Single replacements in a nanobody against an Spx/MgsR family transcriptional regulator

The target, from Eubacterium cellulosolvens: MVKVYCDSECSTCRKALNWLDENRIDYTVIDIRENHPDEWTLRRWRKKSGLPLQRFFNTSSRRYREMGLSKKLQGMSEKEMYKLLASDGMLVSRPLVVTDHSVLAGFREAEWMNGEFDYLS

The starting nanobody: QVQLQESGGGLVQPGGSLRLSCAASGSTSNIGVMGWYRQVPGKERELVATIGRSGNAYFADSARGRFTISRGNAKNTVYLQMNNLKPEDTAVYYCWSRSFFPPPTQTWGQGTQVTVSS

A model of the two together, with the target as the first chain:
């Protein structure tokens, strides 16, 4: 089962959904604004993704810019990062793809091409 | 709400060609992939071809090499060019689309008959 956490107003999310459709990957869509992950979920997703935690931040958001996170994250512990991400779904990267075996953060076509997806025949 | 309208079906001899058209109306900015399915009576609908907004297409084995699919500039129309038609291509052809946003939903046209017979 492929779950895509995304935001209907996000152009990158539209590109990602189009990519999934063109590659005939079946998925469900979850609105990340109404269903943002808590700290426990973020820890699990980070582990499945193998990505640095910084990849889970929505760097294009106004909240990210207003808080100066591009600089502040350099000095922030991972514990603080998890709490911050869990506190505000607008700070969480989108799209996020969650499967049984992996997590992809943001739409990066090369990474998605190497993803383990169940393709429709 | 999206509505799909097919046209272009008809009777053709084996080896002939037909072009099917499908126009979407309503909330067309939310339309993602569009395409065509077909159905022979007594059987399940089967995929023929799809095309996404970036123009990448997929063809079922039965259609590959003989059919082409294209999408209009506004992304709300899709065309299926069917060449070298065979009797086994006889079916009702349905336009199909899938929306982007929650929940993604499928929309079907009413269908157009294609009959390949001598």
């Amino acid at each position: 089962m492929v779950k895509v956490y995304c935001d209907s107003e996000c152009s990158t999310c539209r590109k990602a959904l189009n990519w999934l459709d063109e590659n005939r990957i079946d998925y469900t869509v979850i609105d990340i604004r109404e269903n943002h992950p808590d700290e426990w979920t973020l820890r699990r997703w980070r582990k499945k993704s193998g990505l640095p935690l910084q990849r889970f931040f929505n760097t294009s958001s106004r909240r990210y810019r207003e808080m100066g996170l591009s600089k502040k994250l350099q000095g922030m512990s991972e514990k603080e990062m998890y709490k911050l991400l869990a506190s505000d779904g607008m700070l969480v990267s989108r799209p996020l793809v969650v499967t049984d075996h992996s997590v992809l953060a943001g739409f990066r076509e090369a990474e998605w091409m190497n993803g383990e997806f169940d393709y429709l025949s | 709400q999206v509505q799909l309208q097919e046209s272009g079906g008809g009777l053709v001899q084996p080896g002939g060609s037909l072009r099917l058209s499908c126009a979407a109306s309503g909330s067309t900015s939310n339309i993602g992939v569009m395409g065509w399915y077909r159905q022979v009576p007594g059987k399940e609908r089967e995929l023929v071809a799809t095309i996404g907004r970036s123009g990448n297409a997929y063809f079922a084995d039965s259609a590959r090499g003989r059919f082409t699919i294209s999408r209009g500039n506004a992304k709300n129309t899709v065309y299926l060019q069917m060449n070298n038609l065979k009797p086994e291509d006889t079916a009702v052809y349905y336009c199909w689309s899938r929306s982007f946003f929650p929940p993604p939903t499928q929309t079907w046209g009413q269908g157009t008959q294609v009959t390949v017979s001598s």

The site on the target takes in a helix face (Arg14, Leu17, Asn18, Asp21, Glu22), the loop after it (Arg24 to Tyr27), strand residues Cys6 and Val29, loop residues Asp7 and Ser8, and Leu120 and Ser121 at the chain's end. Numbering is sequential along each chain and follows no antibody scheme. All structures and binding outcomes here come from a model, and none has been measured.

Round 1 changes the binder's glycine 55 to aspartate, in CDR2. The glycine's contacts are unknown, since the starting design has no reliable placement on the target. Under this variant, interaction with the target is predicted to be favoured, and it becomes the working design. Asp55 only grazes the target's Glu22, which does not explain the gain.

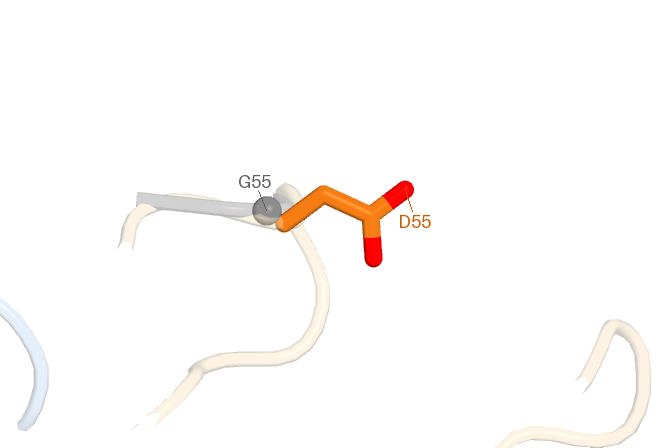
Glycine 55 to aspartate, with no target residue near enough to draw; close-ups show the old side chain in gray, the new in orange and target residues in blue. Here and below, any dashes link polar atoms that lie close in one sampled model; the text counts only contacts that most of the models share.

Round 2 changes phenylalanine 101 to tryptophan, in CDR3. The phenyl ring rests against the target's Cys6, Ser8, Arg14, Leu17 and Val29. Tryptophan makes for a far worse predicted binder. No dependable pose emerges, perhaps because the larger ring overfills the space.

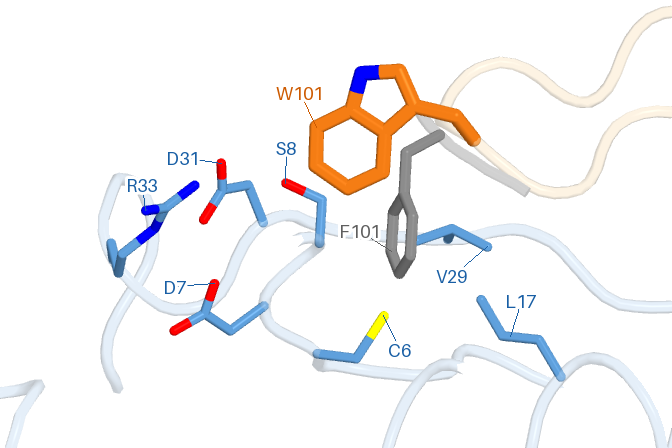
Phenylalanine 101 to tryptophan, near the target's Cys6, Ser8, Leu17 and Val29.

Round 3 changes phenylalanine 101 to glycine, removing the ring from that same patch. The variant's modelled grip on the target is far looser than before. Its placement is uncertain; presumably the nonpolar surface of Leu17 and Val29 is left uncovered, and the loop becomes more flexible.

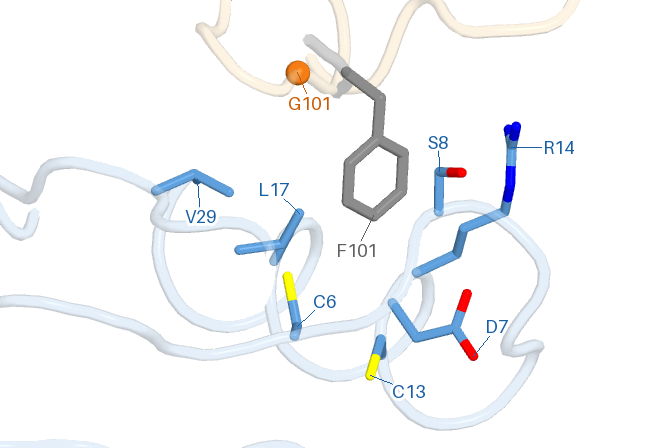
Phenylalanine 101 to glycine, overlaid on the earlier pose by the target's Cys6, Arg14, Leu17 and Val29.

Round 4 changes asparagine 30 to tryptophan, in CDR1. The asparagine hydrogen-bonds to the target's Arg14. Basically, this pushes predicted binding downward, and the working design stands. The model cannot settle on a pose. Tryptophan has no oxygen to accept the arginine's hydrogen bond, a plausible cause along with its bulk.

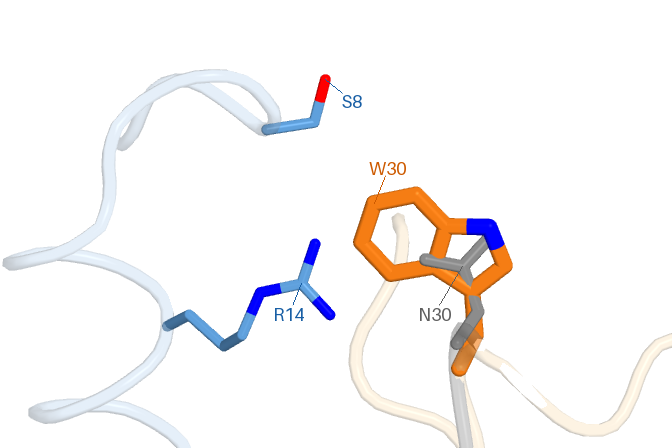
Asparagine 30 to tryptophan, beside the target's Ser8 and Arg14.

Round 5 changes phenylalanine 101 to glutamine, again at the ring lying on the target's Leu17 and Val29. Under this variant, interaction is expected to be strongly disfavoured. No trustworthy pose results, and a flexible polar amide is probably a poor match for those hydrophobic side chains.

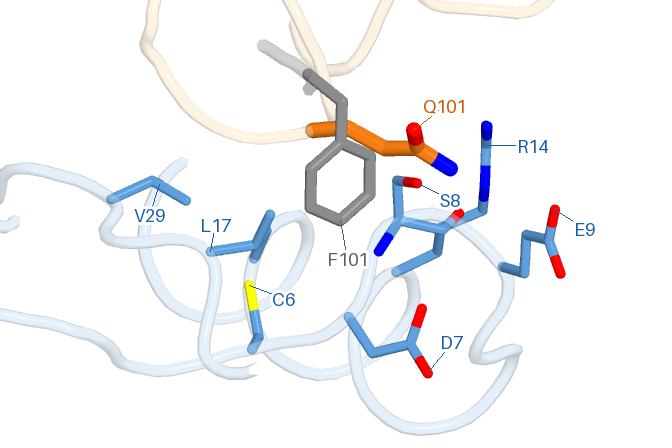
Phenylalanine 101 to glutamine, overlaid on the earlier pose near the target's Cys6, Leu17 and Val29.

Round 6 changes valine 33 to isoleucine, in CDR1. The valine sits against the target's Asp21. Isoleucine makes for a far better predicted binder and joins Asp55 in the working design. It still touches Asp21, while framework Leu47 now meets the target's Leu120 and Ser121, with a backbone hydrogen bond to the latter. The binder's Arg53 and Ser54 lose hydrogen bonds to Asn18, and its Asn56 stops packing against Glu22. One extra carbon may seat the nanobody a little differently, bringing the target's tail into reach.

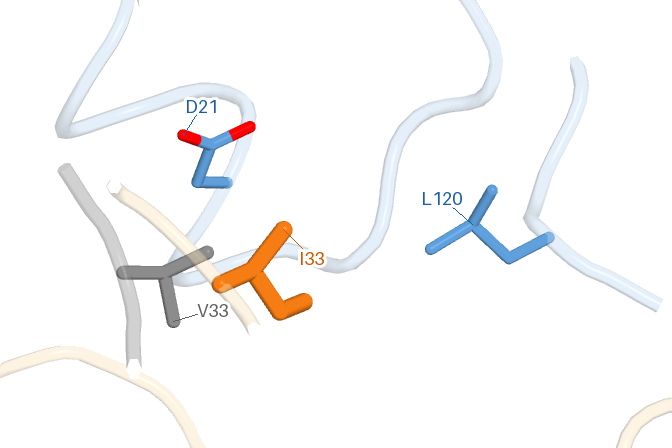
Valine 33 to isoleucine, with the target's Asp21 and Leu120.

Round 7 changes tyrosine 58 to glutamine, in CDR2. The tyrosine lies along the target's Arg24. The variant's computed grip is tighter than before, so Gln58 is carried forward. Glutamine keeps that contact, and Arg24 gains packing from the binder's Ile33 and hydrogen bonds from its Thr50, including one through the backbone. The slimmer side chain likely leaves the arginine room to settle in.

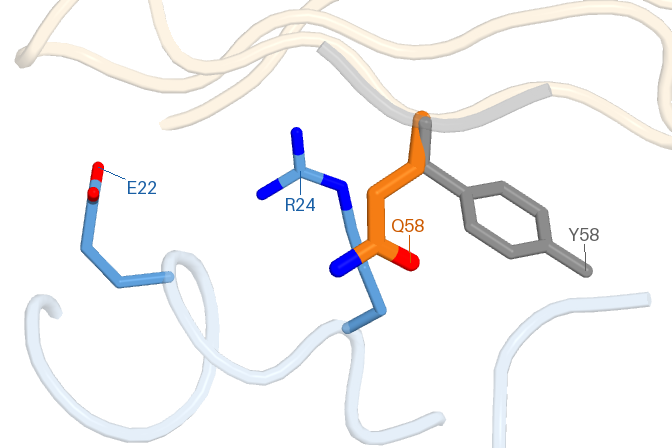
Tyrosine 58 to glutamine, next to the target's Glu22 and Arg24.

Round 8 changes phenylalanine 101 to methionine. In the working design the ring now covers the target's Cys6, Asp7, Ser8, Leu17 and Val29. The replacement pushes predicted binding sharply downward. Methionine reaches only Ser8. Elsewhere the binder's Asn30 loses its hydrogen bond to Arg14, Thr50 loses its backbone bond to Arg24, and Arg53 is no longer near Arg14. Hydrophobicity seems insufficient without the ring's broad, rigid shape.

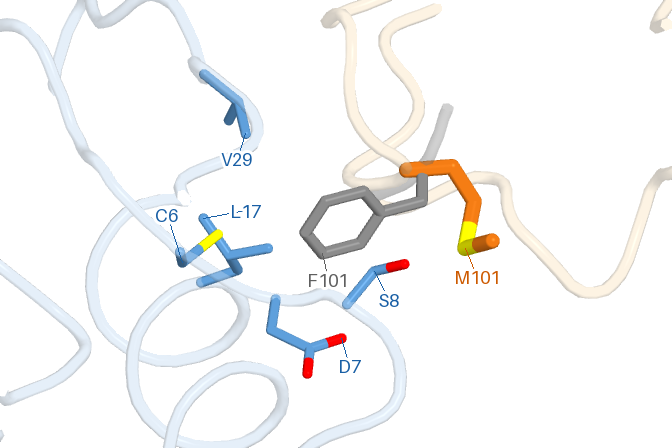
Phenylalanine 101 to methionine, among the target's Cys6, Asp7, Ser8, Leu17 and Val29.

Round 9 changes glycine 32 to alanine, in CDR1. The glycine just brushes the target's Asp21. Under this variant, interaction is predicted to be heavily disfavoured. The complex has no reliable arrangement. There may be no room for a methyl group, or the loop may need backbone angles that suit only glycine.

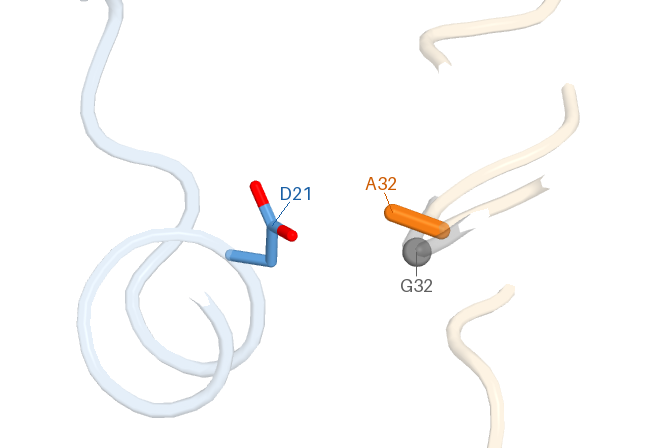
Glycine 32 to alanine, opposite the target's Asp21.

Round 10 changes phenylalanine 101 to threonine, in place of the ring spanning the target's Cys6, Leu17 and Val29. Threonine makes for a much worse binder in the model. The pose becomes uncertain, and a short, partly polar side chain probably cannot bridge the patch.

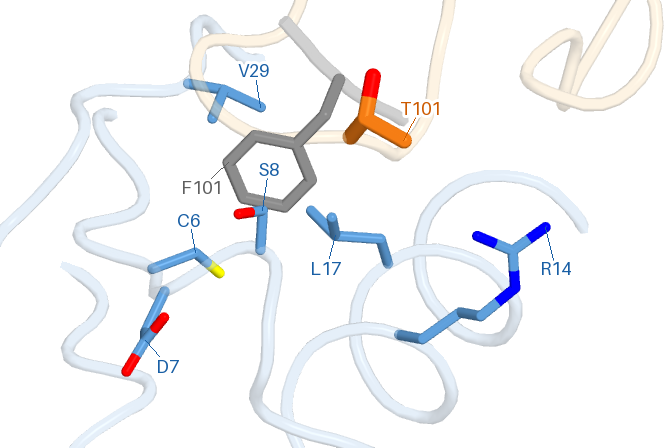
Phenylalanine 101 to threonine, overlaid on the earlier pose by the target's Cys6, Leu17 and Val29.

Round 11 changes arginine 53 to valine, in CDR2. The arginine makes a backbone hydrogen bond to the target's Glu22 and lies close to the similarly charged Arg14. The variant's predicted grip is much looser than before. The nanobody shifts, with Val53 touching Asn18 and bonding to it through the backbone. Its Ile33 and Asn56 pick up Glu22 and Pro104 picks up Val29, but Ile33 leaves Arg24 and Leu47 leaves Leu120 and Ser121. Those losses appear to outweigh any relief of charge repulsion.

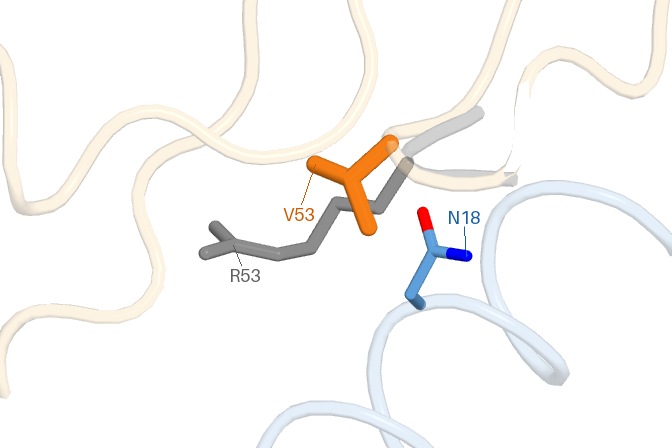
Arginine 53 to valine, by the target's Asn18, with the old binder overlaid on the new pose.

Round 12 changes arginine 98 to isoleucine, in CDR3. The arginine forms a salt bridge with the target's Asp21, hydrogen-bonds to the Ile25 backbone and to Tyr27, and leans on Tyr27. Basically, isoleucine sends expected binding steeply downward. No dependable pose remains, likely because a hydrocarbon supplies neither the charge nor the hydrogen-bond donors.

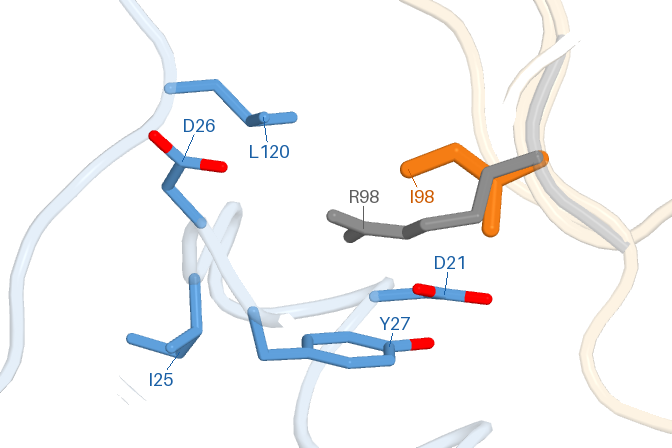
Arginine 98 to isoleucine, overlaid on the earlier pose near the target's Asp21, Ile25 and Tyr27.

Round 13 changes phenylalanine 100 to serine, in CDR3. This ring lies on the target helix, against Arg14, Leu17 and Asn18. Under the serine variant, modelled interaction is strongly disfavoured. The binder cannot be placed with any certainty, and serine is probably too small and polar to cover that face.

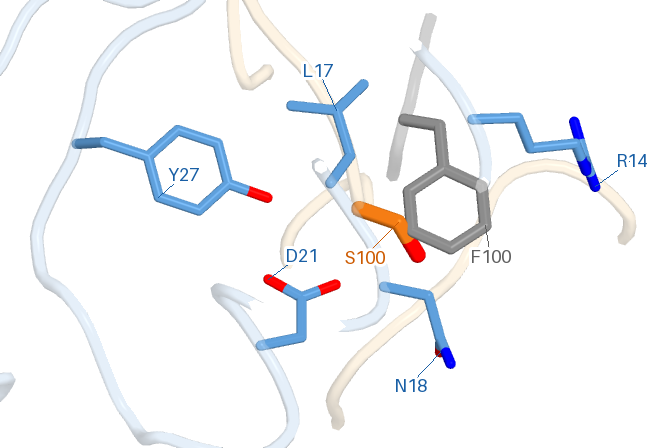
Phenylalanine 100 to serine, overlaid on the earlier pose by the target's Arg14, Leu17 and Asn18.

Round 14 changes asparagine 56 to tyrosine, in CDR2. The asparagine hydrogen-bonds to the target's Glu22 and, through backbone, to Arg24. Tyrosine makes for a far worse predicted binder. Its pose is unresolved; a large ring presumably cannot reproduce the compact amide's close polar fit.

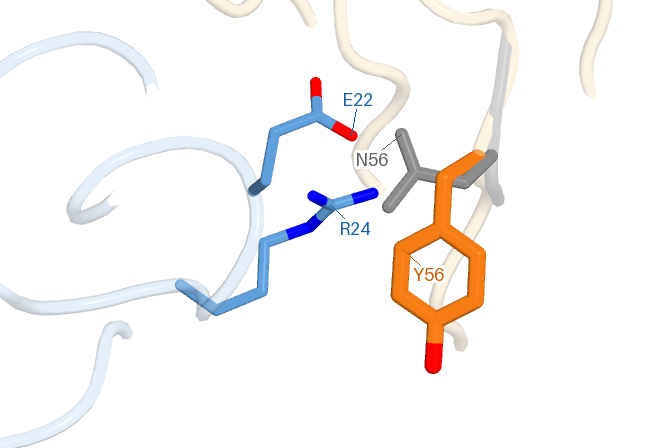
Asparagine 56 to tyrosine, overlaid on the earlier pose beside the target's Glu22 and Arg24.

Round 15 changes phenylalanine 100 to tyrosine, adding a hydroxyl to the ring that touches the target's Arg14, Leu17 and Asn18. The variant's computed grip is far looser than before, and no reliable pose appears. The hydroxyl may clash or be buried without a partner. Together with serine, this suggests that both size and nonpolar character matter here.

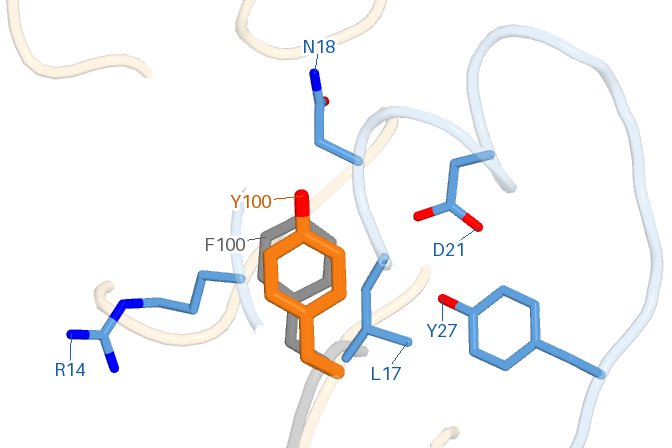
Phenylalanine 100 to tyrosine, with the target's Arg14, Leu17, Asn18, Asp21 and Tyr27.

Round 16 changes glutamine 58 to glutamate. The glutamine rests against the target's Arg24. This pushes predicted binding essentially nowhere, and the working design keeps Gln58. Glutamate touches Arg24 too but forms no salt bridge, so the earlier gain over tyrosine seems to reflect shape, with charge adding little.

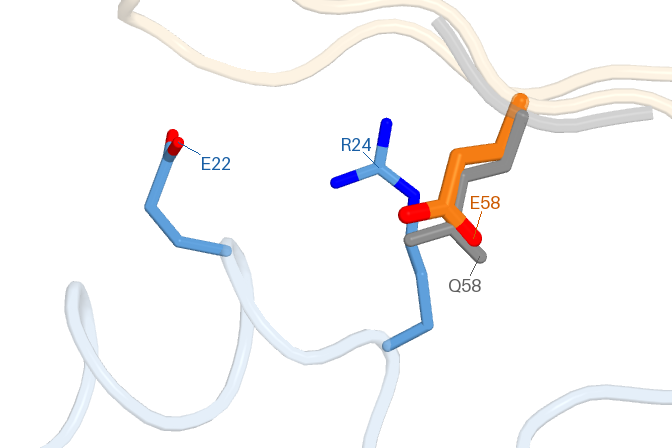
Glutamine 58 to glutamate, next to the target's Glu22 and Arg24.

Round 17 changes arginine 98 to valine, at the side chain linking the target's Asp21, Ile25 and Tyr27. Under this variant, interaction is expected to be greatly disfavoured. As with isoleucine, the pose is uncertain, which again points to a need for a long, positively charged donor.

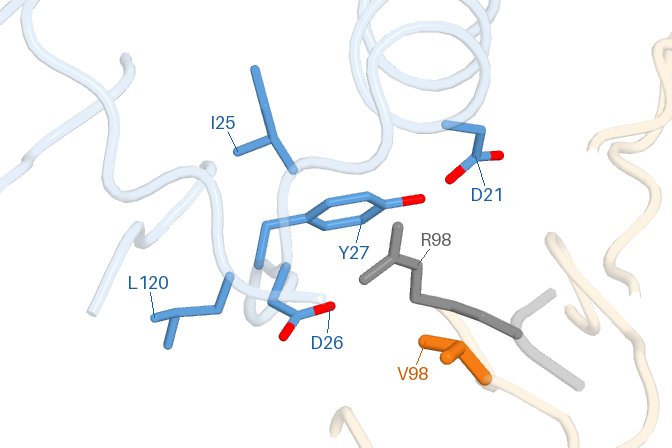
Arginine 98 to valine, overlaid on the earlier pose near the target's Asp21, Ile25 and Tyr27.

The best design overall carries glycine 55 to aspartate, valine 33 to isoleucine and tyrosine 58 to glutamine. It is predicted to bind far better than the start, and its modelled interface is well defined.

Its sequence: QVQLQESGGGLVQPGGSLRLSCAASGSTSNIGIMGWYRQVPGKERELVATIGRSDNAQFADSARGRFTISRGNAKNTVYLQMNNLKPEDTAVYYCWSRSFFPPPTQTWGQGTQVTVSS

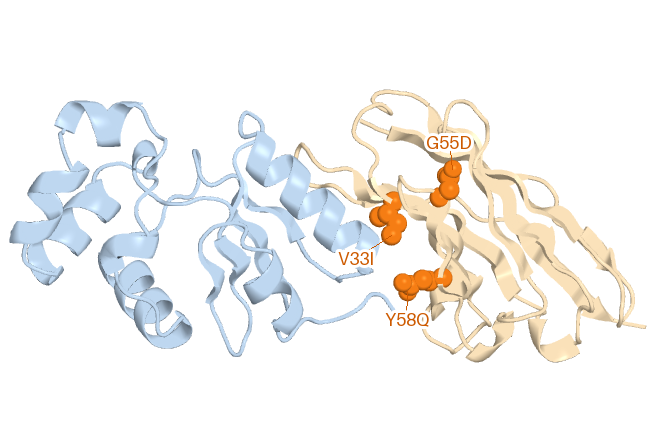
The final complex, with the target pale blue, the binder pale orange and the side chains that differ from the start as orange spheres.

The predictions favour a binder anchored by CDR3. Phe101 covers the target's Cys6, Leu17 and Val29, Phe100 lies on the helix, and Arg98 ties together Asp21, Ile25 and Tyr27. Every replacement tried at these positions, even another aromatic for phenylalanine, brings a large predicted loss.

Around that core, they favour isoleucine at binder position 33, against the target's Asp21 and Arg24, and a slim glutamine or glutamate at 58. Small hydrogen-bonding asparagines suit 30 and 56, facing the target's Arg14 and Glu22. Asp55 helps for reasons the contacts leave open. The binder's Thr50 on Arg24, Ser54 on Glu22, Leu47 and Trp96 on the target's tail, and Pro103 and Thr105 on Val29 complete the interface, though none is varied here.

The predictions argue against bulky aromatics at binder positions 30, 56 and 58, even a methyl group at Gly32, and branched hydrocarbons in place of Arg98 or Arg53, despite the latter's apparently awkward positive neighbour on the target.